Mutations in a nanobody directed against an anti-sigma factor antagonist

The target was an anti-sigma factor antagonist from the Bacteroidota/Chlorobiota group.

Target sequence: MLTIDHISDGVIRLSGRFDAAQADMAMKELENVSDDTTLDFEELAYISSMGLGILIKTHKQLQEKGKVMRIINVNKHIKDVFRFTSLDKIFKIE

Starting nanobody, numbered sequentially along the chain: QVQLVESGGGLVQPGRSLRLSCAASGYTLSDGIVAWYRQAPGKQRELVASIVTAEFKSYADSVKGRFTISRDNGKNTVYLQMNSLKPEDTAVYYCNVIQDNYWGQGTQVTVSS

The two are predicted to dock like this:
């Protein structure tokens, strides 16, 4: 199960598992972001290819508006996923 | 039970092409982040290519422009098209689902005069 919480202005926490079953809900939650956004991954354990696809779309959408998507508190497993897909060269990961 | 089976390896001369296939059972490859790795004798396993979506793929510098990763969801299969093969491409090639750490048994590719 994936939970998406807007915890403060421009900060969104993703918790649990961003698997393919959560893709439609996540896409709807993230399609509305229009300003600099920080995604907090502290409680995110897993991400699927569809989850990454949604992050890629969100990044593009913000970039087209001159805005930044940042990702923070990424665990080692998901850092490795970003590295192995070269998304660490695209995403701002802190 | 998840099973990944690589095929399409063989012995070829430099400059020729091969297409590797990774067929899955018990797992839907379109849900996975799929990669090809290779390991030459006495060397560490190295990432060759990965596919997140049809529009987002990555390649090792040593194979860019020569190798293409692709996916056929109807066949639940991922491919690695290897063109302009060189002796340094000689290795066992493995299919991997990155986020779930599933591995195939590998297929040997040998490029030799």
């Amino acid at each position: 199960m994936l939970t998406i919480d807007h915890i403060s202005d421009g900060v969104i926490r993703l918790s649990g598992r961003f698997d393919a079953a959560q893709a439609d809900m996540a896409m709807k939650e993230l399609e509305n972001v229009s300003d600099d956004t920080t995604l907090d991954f502290e409680e995110l354990a897993y991400i699927s290819s569809m989850g990454l696809g949604i992050l890629i779309k969100t990044h593009k959408q913000l970039q087209e508006k001159g805005k930044v998507m940042r990702i923070i508190n990424v665990n080692k497993h998901i850092k490795d996923v970003f590295r192995f897909t070269s998304l660490d060269k695209i995403f701002k990961i802190e | 039970q998840v099973q990944l089976v690589e095929s399409g390896g063989g012995l070829v001369q430099p400059g020729r092409s091969l297409r590797l296939s990774c067929a899955a059972s018990g797992y839907t490859l379109s849900d996975g982040i799929v990669a090809w790795y290779r390991q030459a004798p006495g060397k560490q396993r190295e990432l060759v290519a990965s596919i997140v979506t049809a529009e987002f793929k990555s390649y090792a510098d040593s194979v860019k422009g020569r190798f293409t990763i692709s996916r056929d969801n109807g066949k639940n299969t991922v491919y690695l098209q290897m063109n302009s093969l060189k002796p340094e491409d000689t290795a066992v090639y493995y299919c991997n689902v990155i986020q779930d750490n599933y591995w195939g048994q590998g297929t040997q590719v040998t490029v030799s005069s």

All structures and binding outcomes described here were computational predictions, and none was measured.

1. F56Y added a hydroxyl to the binder's Phe56, a CDR2 residue resting against target Ile56, Leu87 and Ile90. The mutation left the binder neither more nor less potent in predicted binding, and the starting design remained the incumbent. Tyr56 kept those contacts and hydrogen-bonded to the backbone of target Thr85, but losses elsewhere, at target Ser48 and Phe84, may have cancelled any benefit.

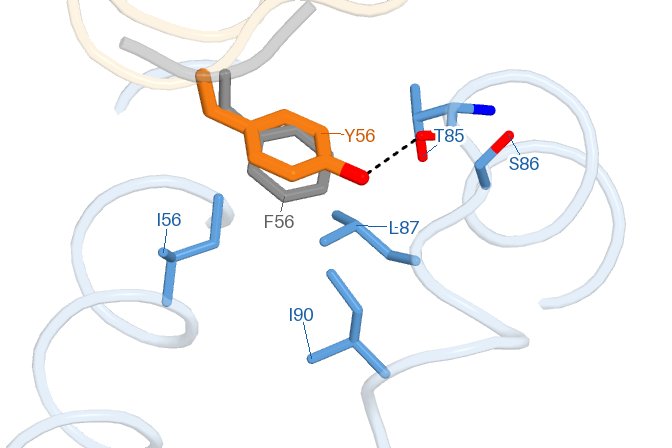
F56Y with target Ile56, Thr85, Ser86, Leu87 and Ile90, showing the old side chain in gray, the new one in orange and target residues in blue. These views use one predicted model apiece and draw its polar contacts as dashes; a bond that most other predictions lack is treated as absent in the text.

2. I33T altered a CDR1 isoleucine that lay against target Ser48, Ser49 and Leu52. Predicted target engagement improved, and the mutant became the incumbent. Thr33 hydrogen-bonded to target Ser49 and touched Thr85, although binder Ser50 lost its bond to the target's Phe84 backbone. Threonine probably suited this partly polar patch by supplying a hydroxyl while retaining a branched shape.

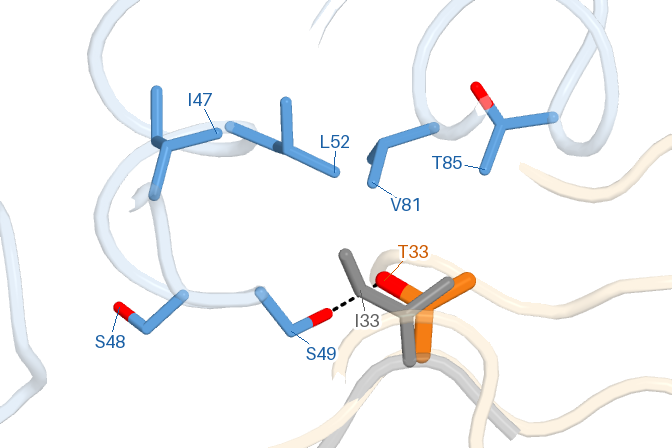
I33T with target Ser48, Ser49, Leu52 and Thr85.

3. G32S, T33I, F56Y and Q99E were introduced together. Binder Gly32 and Thr33 had bonded to target Ser49, Phe56 had covered the hydrophobic patch around target Leu87, and CDR3 Gln99 had contacted target Tyr46 and the Ile47 backbone. Computed affinity came out far behind the incumbent's. Tyr56 gained bonds to the backbone of target Thr85 and Ser86, but Ile33 lacked the bond to Ser49 and Glu99 the bond to Ile47. These losses may have contributed, although no mutation was isolated.

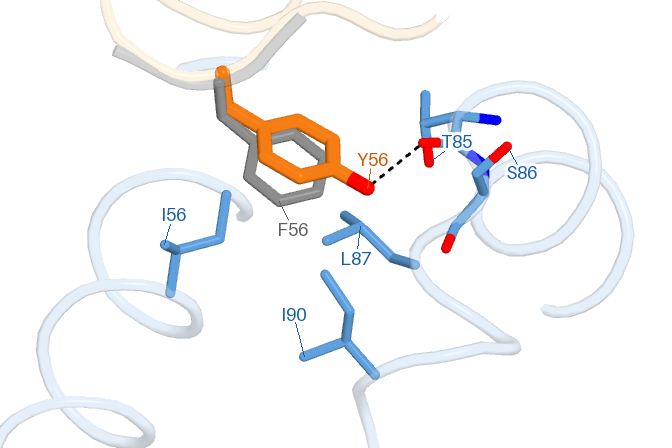
F56Y with target Ile56, Thr85, Ser86, Leu87 and Ile90.

4. S30G, G32L, S50G and D100I spanned the three binder loops. Ser30 had grazed target Ser49 and Met50, and Ser50 target Phe84 and Thr85, while the Gly32 backbone had bonded to target Ser49 and Asp100 to target Tyr46. The set rendered the binder far less potent in predicted binding. No reliable binding arrangement emerged, so crowding by Leu32 or removal of the Asp100 carboxylate remained conjectural causes.

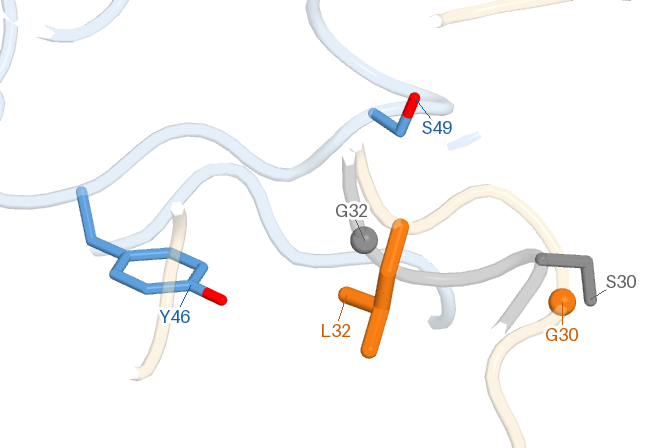
G32L and S30G laid onto the earlier design's pose, with target Tyr46 and Ser49.

5. T33I was combined with the CDR2 mutations T53I, E55D and F56W. Binder Thr33 had contacted target Ser49 and Thr85, Thr53 had skimmed target Gly53, Glu55 had lacked a stable partner, and Phe56 had occupied the hydrophobic patch. Modelled engagement improved, and all four mutations were carried forward. Ile33 regained its original packing, Ile53 settled against Gly53, and Asp55 remained unengaged. Trp56 covered the patch and bonded to the target's Thr85 backbone, while binder Ser50 recovered its bond to Phe84. Fuller nonpolar coverage by CDR2 was a plausible explanation, but the gain belonged to the combination.

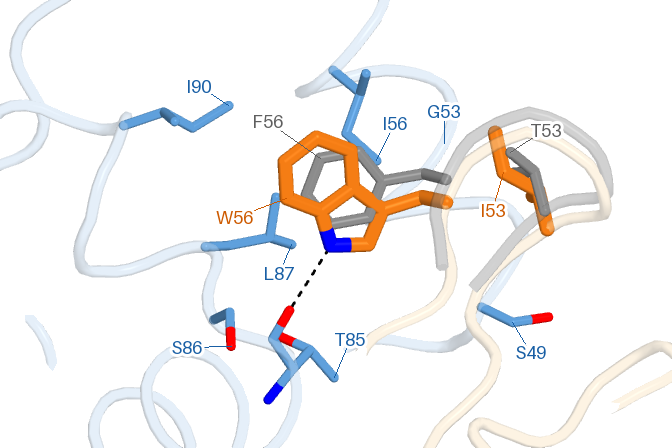
F56W and T53I with target Gly53, Ile56, Thr85, Leu87 and Ile90.

6. D31L, I33L, W56K and D100I replaced binder residues that had contacted, respectively, target Ala20 and Ser49, the surface around Leu52, the hydrophobic patch, and Tyr46. Predicted affinity fell far behind that of the incumbent, and the mutant could not be placed on the target with confidence. Putting a charge beside nonpolar residues while removing hydrogen-bonding aspartates was probably unfavorable, though the effects could not be separated.

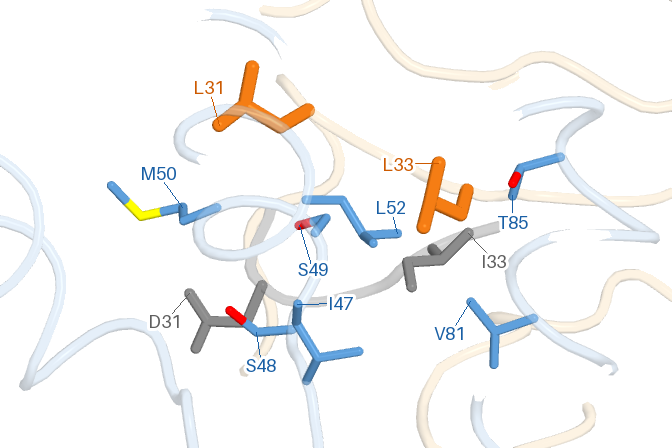
I33L and D31L with target Ser48, Ser49, Met50, Leu52 and Thr85.

7. W56Y exchanged the binder tryptophan that lay on target Ile56, Leu87 and Ile90 and bonded to the Thr85 backbone. The mutation was predicted to make the binder less potent, and Trp56 was retained. Tyr56 preserved these contacts and even added a bond to the target's Ser86 backbone. The contacts alone therefore did not explain the decline, although the broader indole ring may have covered the patch better.

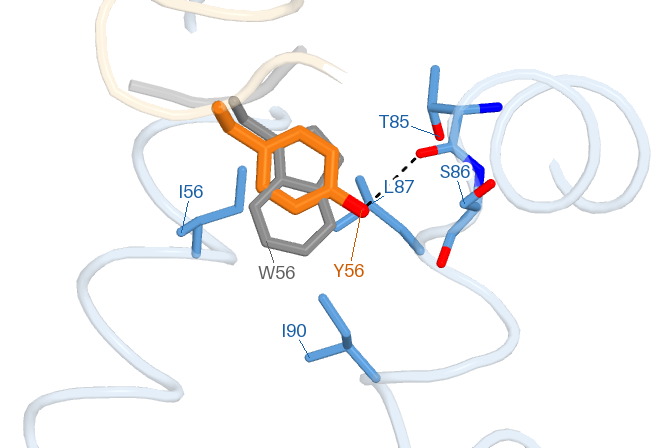
W56Y with target Ile56, Thr85, Ser86, Leu87 and Ile90.

8. S58T added a methyl group to a CDR2 serine that hydrogen-bonded to target Ser86. Computed engagement was reduced relative to the incumbent. Thr58 only brushed target Thr85 and Ser86, while binder Leu47 and Ser50 lost their contacts with target Phe84, and binder Ile98 no longer reached target Val81. Branching here may have displaced the neighboring interface.

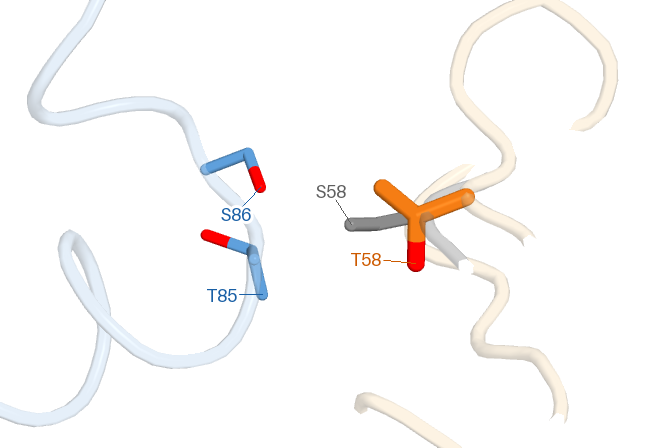
S58T with target Thr85 and Ser86.

9. S58N replaced the same serine, the partner of target Ser86, with a longer amide. Modelled affinity came out behind the incumbent's, and Ser58 stayed. Asn58 still bonded to Ser86, leaving no evident cause among the contacts. Together with the threonine result, this suggested that small size mattered as well as hydrogen bonding.

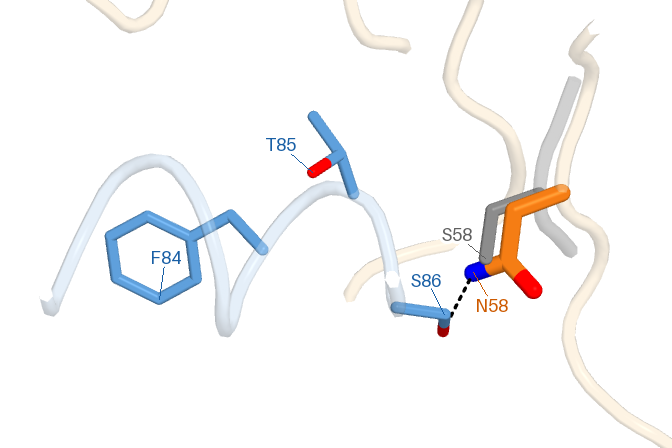
S58N with target Phe84, Thr85 and Ser86.

10. Y27H changed a CDR1 tyrosine that made only glancing contact with target Tyr46. It rendered the binder more potent in predicted binding and was carried forward. His27 had no persistent target contact, but binder Asp31 gained hydrogen bonds to target Ser48 and the backbones of Ala20 and Met50. The benefit thus appeared indirect, perhaps arising from a loop conformation that better positioned the Asp31 carboxylate.

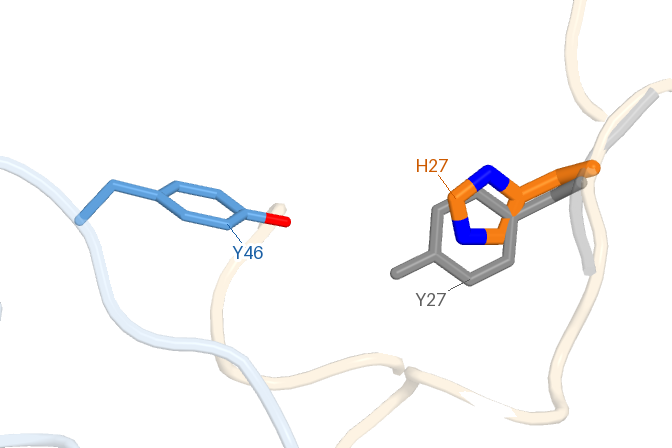
Y27H with target Tyr46.

11. I33S shortened the binder side chain packed against target Ser48, Ser49 and Leu52. Predicted engagement was greatly reduced. Ser33 hydrogen-bonded to Ser49 but gave up the packing, and binder Asp31 lost its newly acquired bonds. Because threonine had helped in an earlier background, polarity alone was an unlikely cause. More probably, serine lacked the branched bulk needed to support CDR1 against the target.

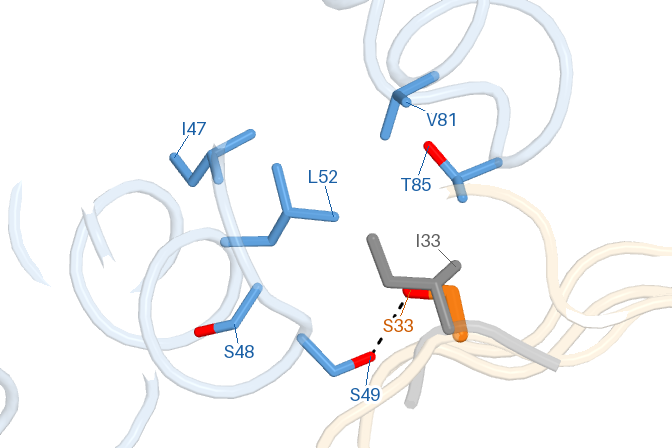
I33S with target Ser48, Ser49, Leu52 and Thr85.

12. S30V placed a nonpolar group at a CDR1 position that scarcely reached target Ser49. Computed affinity came out about even with that of the incumbent, which was kept. Val30 made similarly faint contact, suggesting that this side chain lay at the margin of the interface.

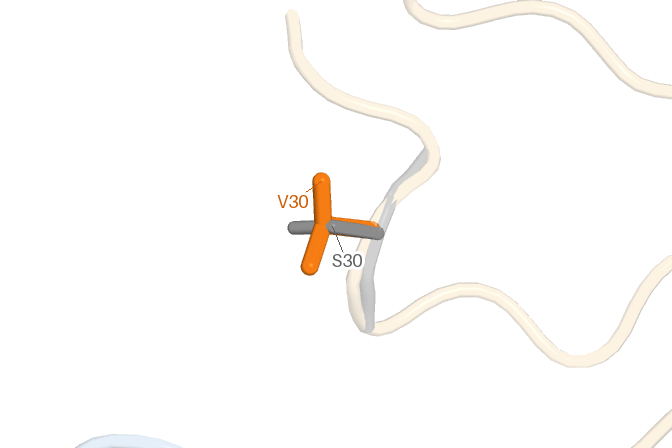
S30V, with no target residue close enough to be drawn.

13. D31Y, V52L, W56P and S58N were combined. Binder Asp31 had bonded to target Ala20, Ser48, Ser49 and Met50, and Val52 had sat against target Ser49, Leu52 and Thr85. Trp56 had covered the hydrophobic patch, with Ser58 bonded to target Ser86. The mutations were predicted to leave the binder far less potent, and no dependable pose was obtained. Losing the carboxylate and indole plausibly compounded the cost seen for S58N alone.

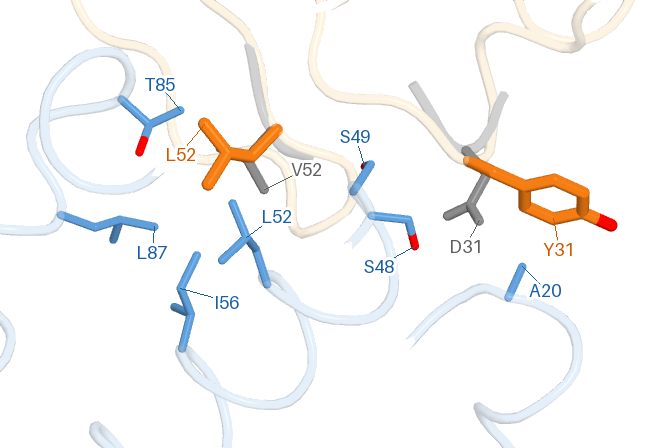
D31Y and V52L laid onto the earlier design's pose, with target Ala20, Ser48, Ser49, Leu52 and Thr85.

14. G32A, S50Y, V52P and S58K fell mainly in CDR2. Binder Gly32 had lightly touched target Ser49, while Ser50, the Val52 backbone and Ser58 had bonded to target Phe84, Ser49 and Ser86, respectively. Modelled engagement dropped sharply, and the mutant's placement was too uncertain to assign contacts. Proline's lack of a backbone amide hydrogen, or the bulk replacing the serines, could have been responsible.

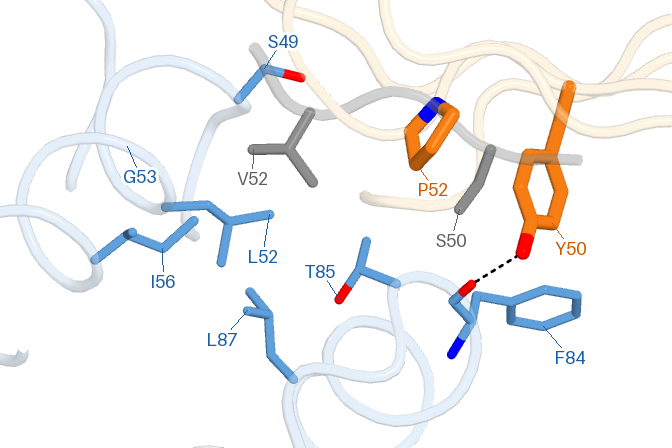
V52P and S50Y with target Ser49, Leu52, Phe84 and Thr85.

15. S30I enlarged the binder serine that grazed target Ser49. Predicted affinity was roughly level with the incumbent's, so Ser30 remained. Ile30 made no closer contact, supporting the inference that nonpolar bulk had little to pack against there.

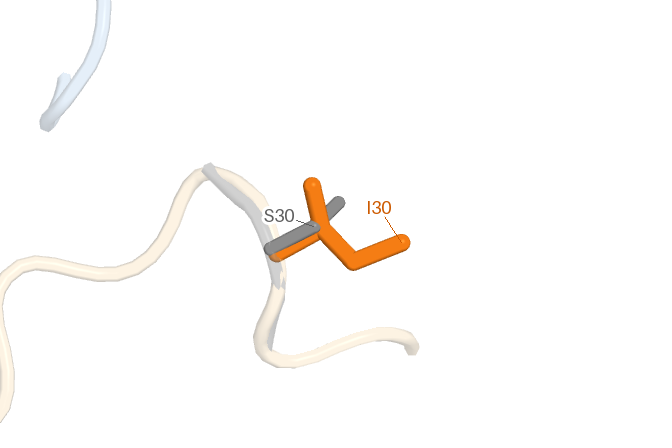
S30I, with no target residue near enough to be shown.

16. I53T, S58L, I98L and D100N altered CDR2 and CDR3. Binder Ile53 had rested on target Gly53 and Ile98 on target Val81 and Phe84, while Ser58 and Asp100 had bonded to target Ser86 and Tyr46. The set rendered the binder much less potent in computed binding. Thr53 made only faint contact, Leu58 traded its hydrogen bond for packing against target Thr85, Leu98 retained only Phe84, and Asn100 disengaged. Several losses probably accumulated, in unknown proportions.

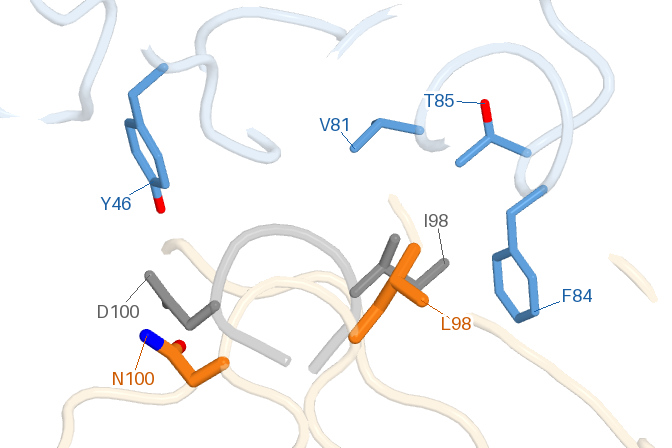
I98L and D100N with target Tyr46, Val81, Phe84 and Thr85.

17. D100L replaced the CDR3 aspartate that both hydrogen-bonded to and lay against target Tyr46. Predicted engagement was greatly reduced relative to the incumbent. Leu100 found no stable partner, and binder Gln99 lost contact with target Ser48. This isolated mutation suggested that the tyrosine favored a carboxylate partner, consistent with the disengagement of Asn100 in the preceding mutant.

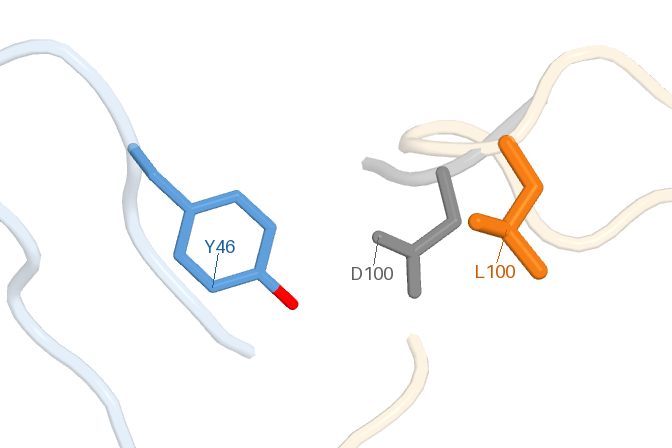
D100L with target Tyr46.

The best design overall was mutant 10, which carried Y27H, T53I, E55D and F56W, with position 33 returned to isoleucine. Its interface was modelled with confidence, and its predicted binding was far better than that of the starting nanobody.

Final sequence: QVQLVESGGGLVQPGRSLRLSCAASGHTLSDGIVAWYRQAPGKQRELVASIVIADWKSYADSVKGRFTISRDNGKNTVYLQMNSLKPEDTAVYYCNVIQDNYWGQGTQVTVSS

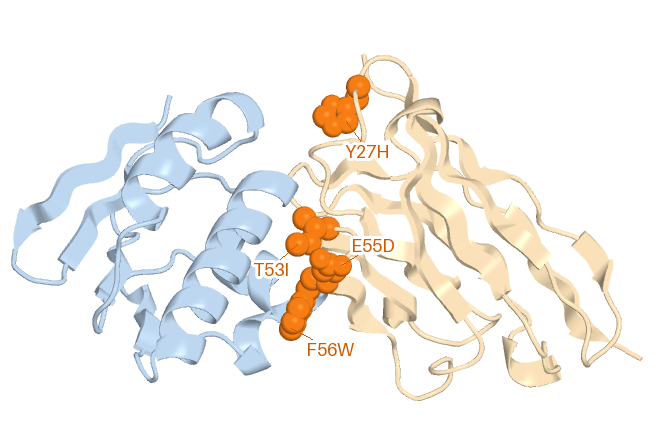
The whole final complex, with the target in pale blue, the binder in pale orange and side chains that differ from the start as orange spheres.

Taken together, the predictions favored nonpolar packing flanked by well-placed hydrogen bonds. Binder position 56 was best served by a large aromatic over target Ile56, Leu87 and Ile90, with tryptophan preferred to tyrosine. Position 33 favored a branched residue, isoleucine or threonine, beside target Ser49. Binder Val52 and Ile53 extended the packing around target Leu52 and Gly53, while Ile98 and framework Leu47 met target Phe84, although none of these was tested alone.

Among polar residues, the predictions favored binder Asp100 against target Tyr46 and a small serine at position 58 against target Ser86. Binder Asp31 bonded to the region around target Ser48, apparently assisted by His27, and binder Ser50 and Gln99 supplied further contacts whose individual value was not established. The changes to avoid, on these predictions, were shrinking position 33 to serine, enlarging Ser58, making position 100 hydrophobic, and removing several established contacts at once. Nonpolar bulk at position 30 brought no predicted gain, and new hydrogen bonds did not by themselves ensure one.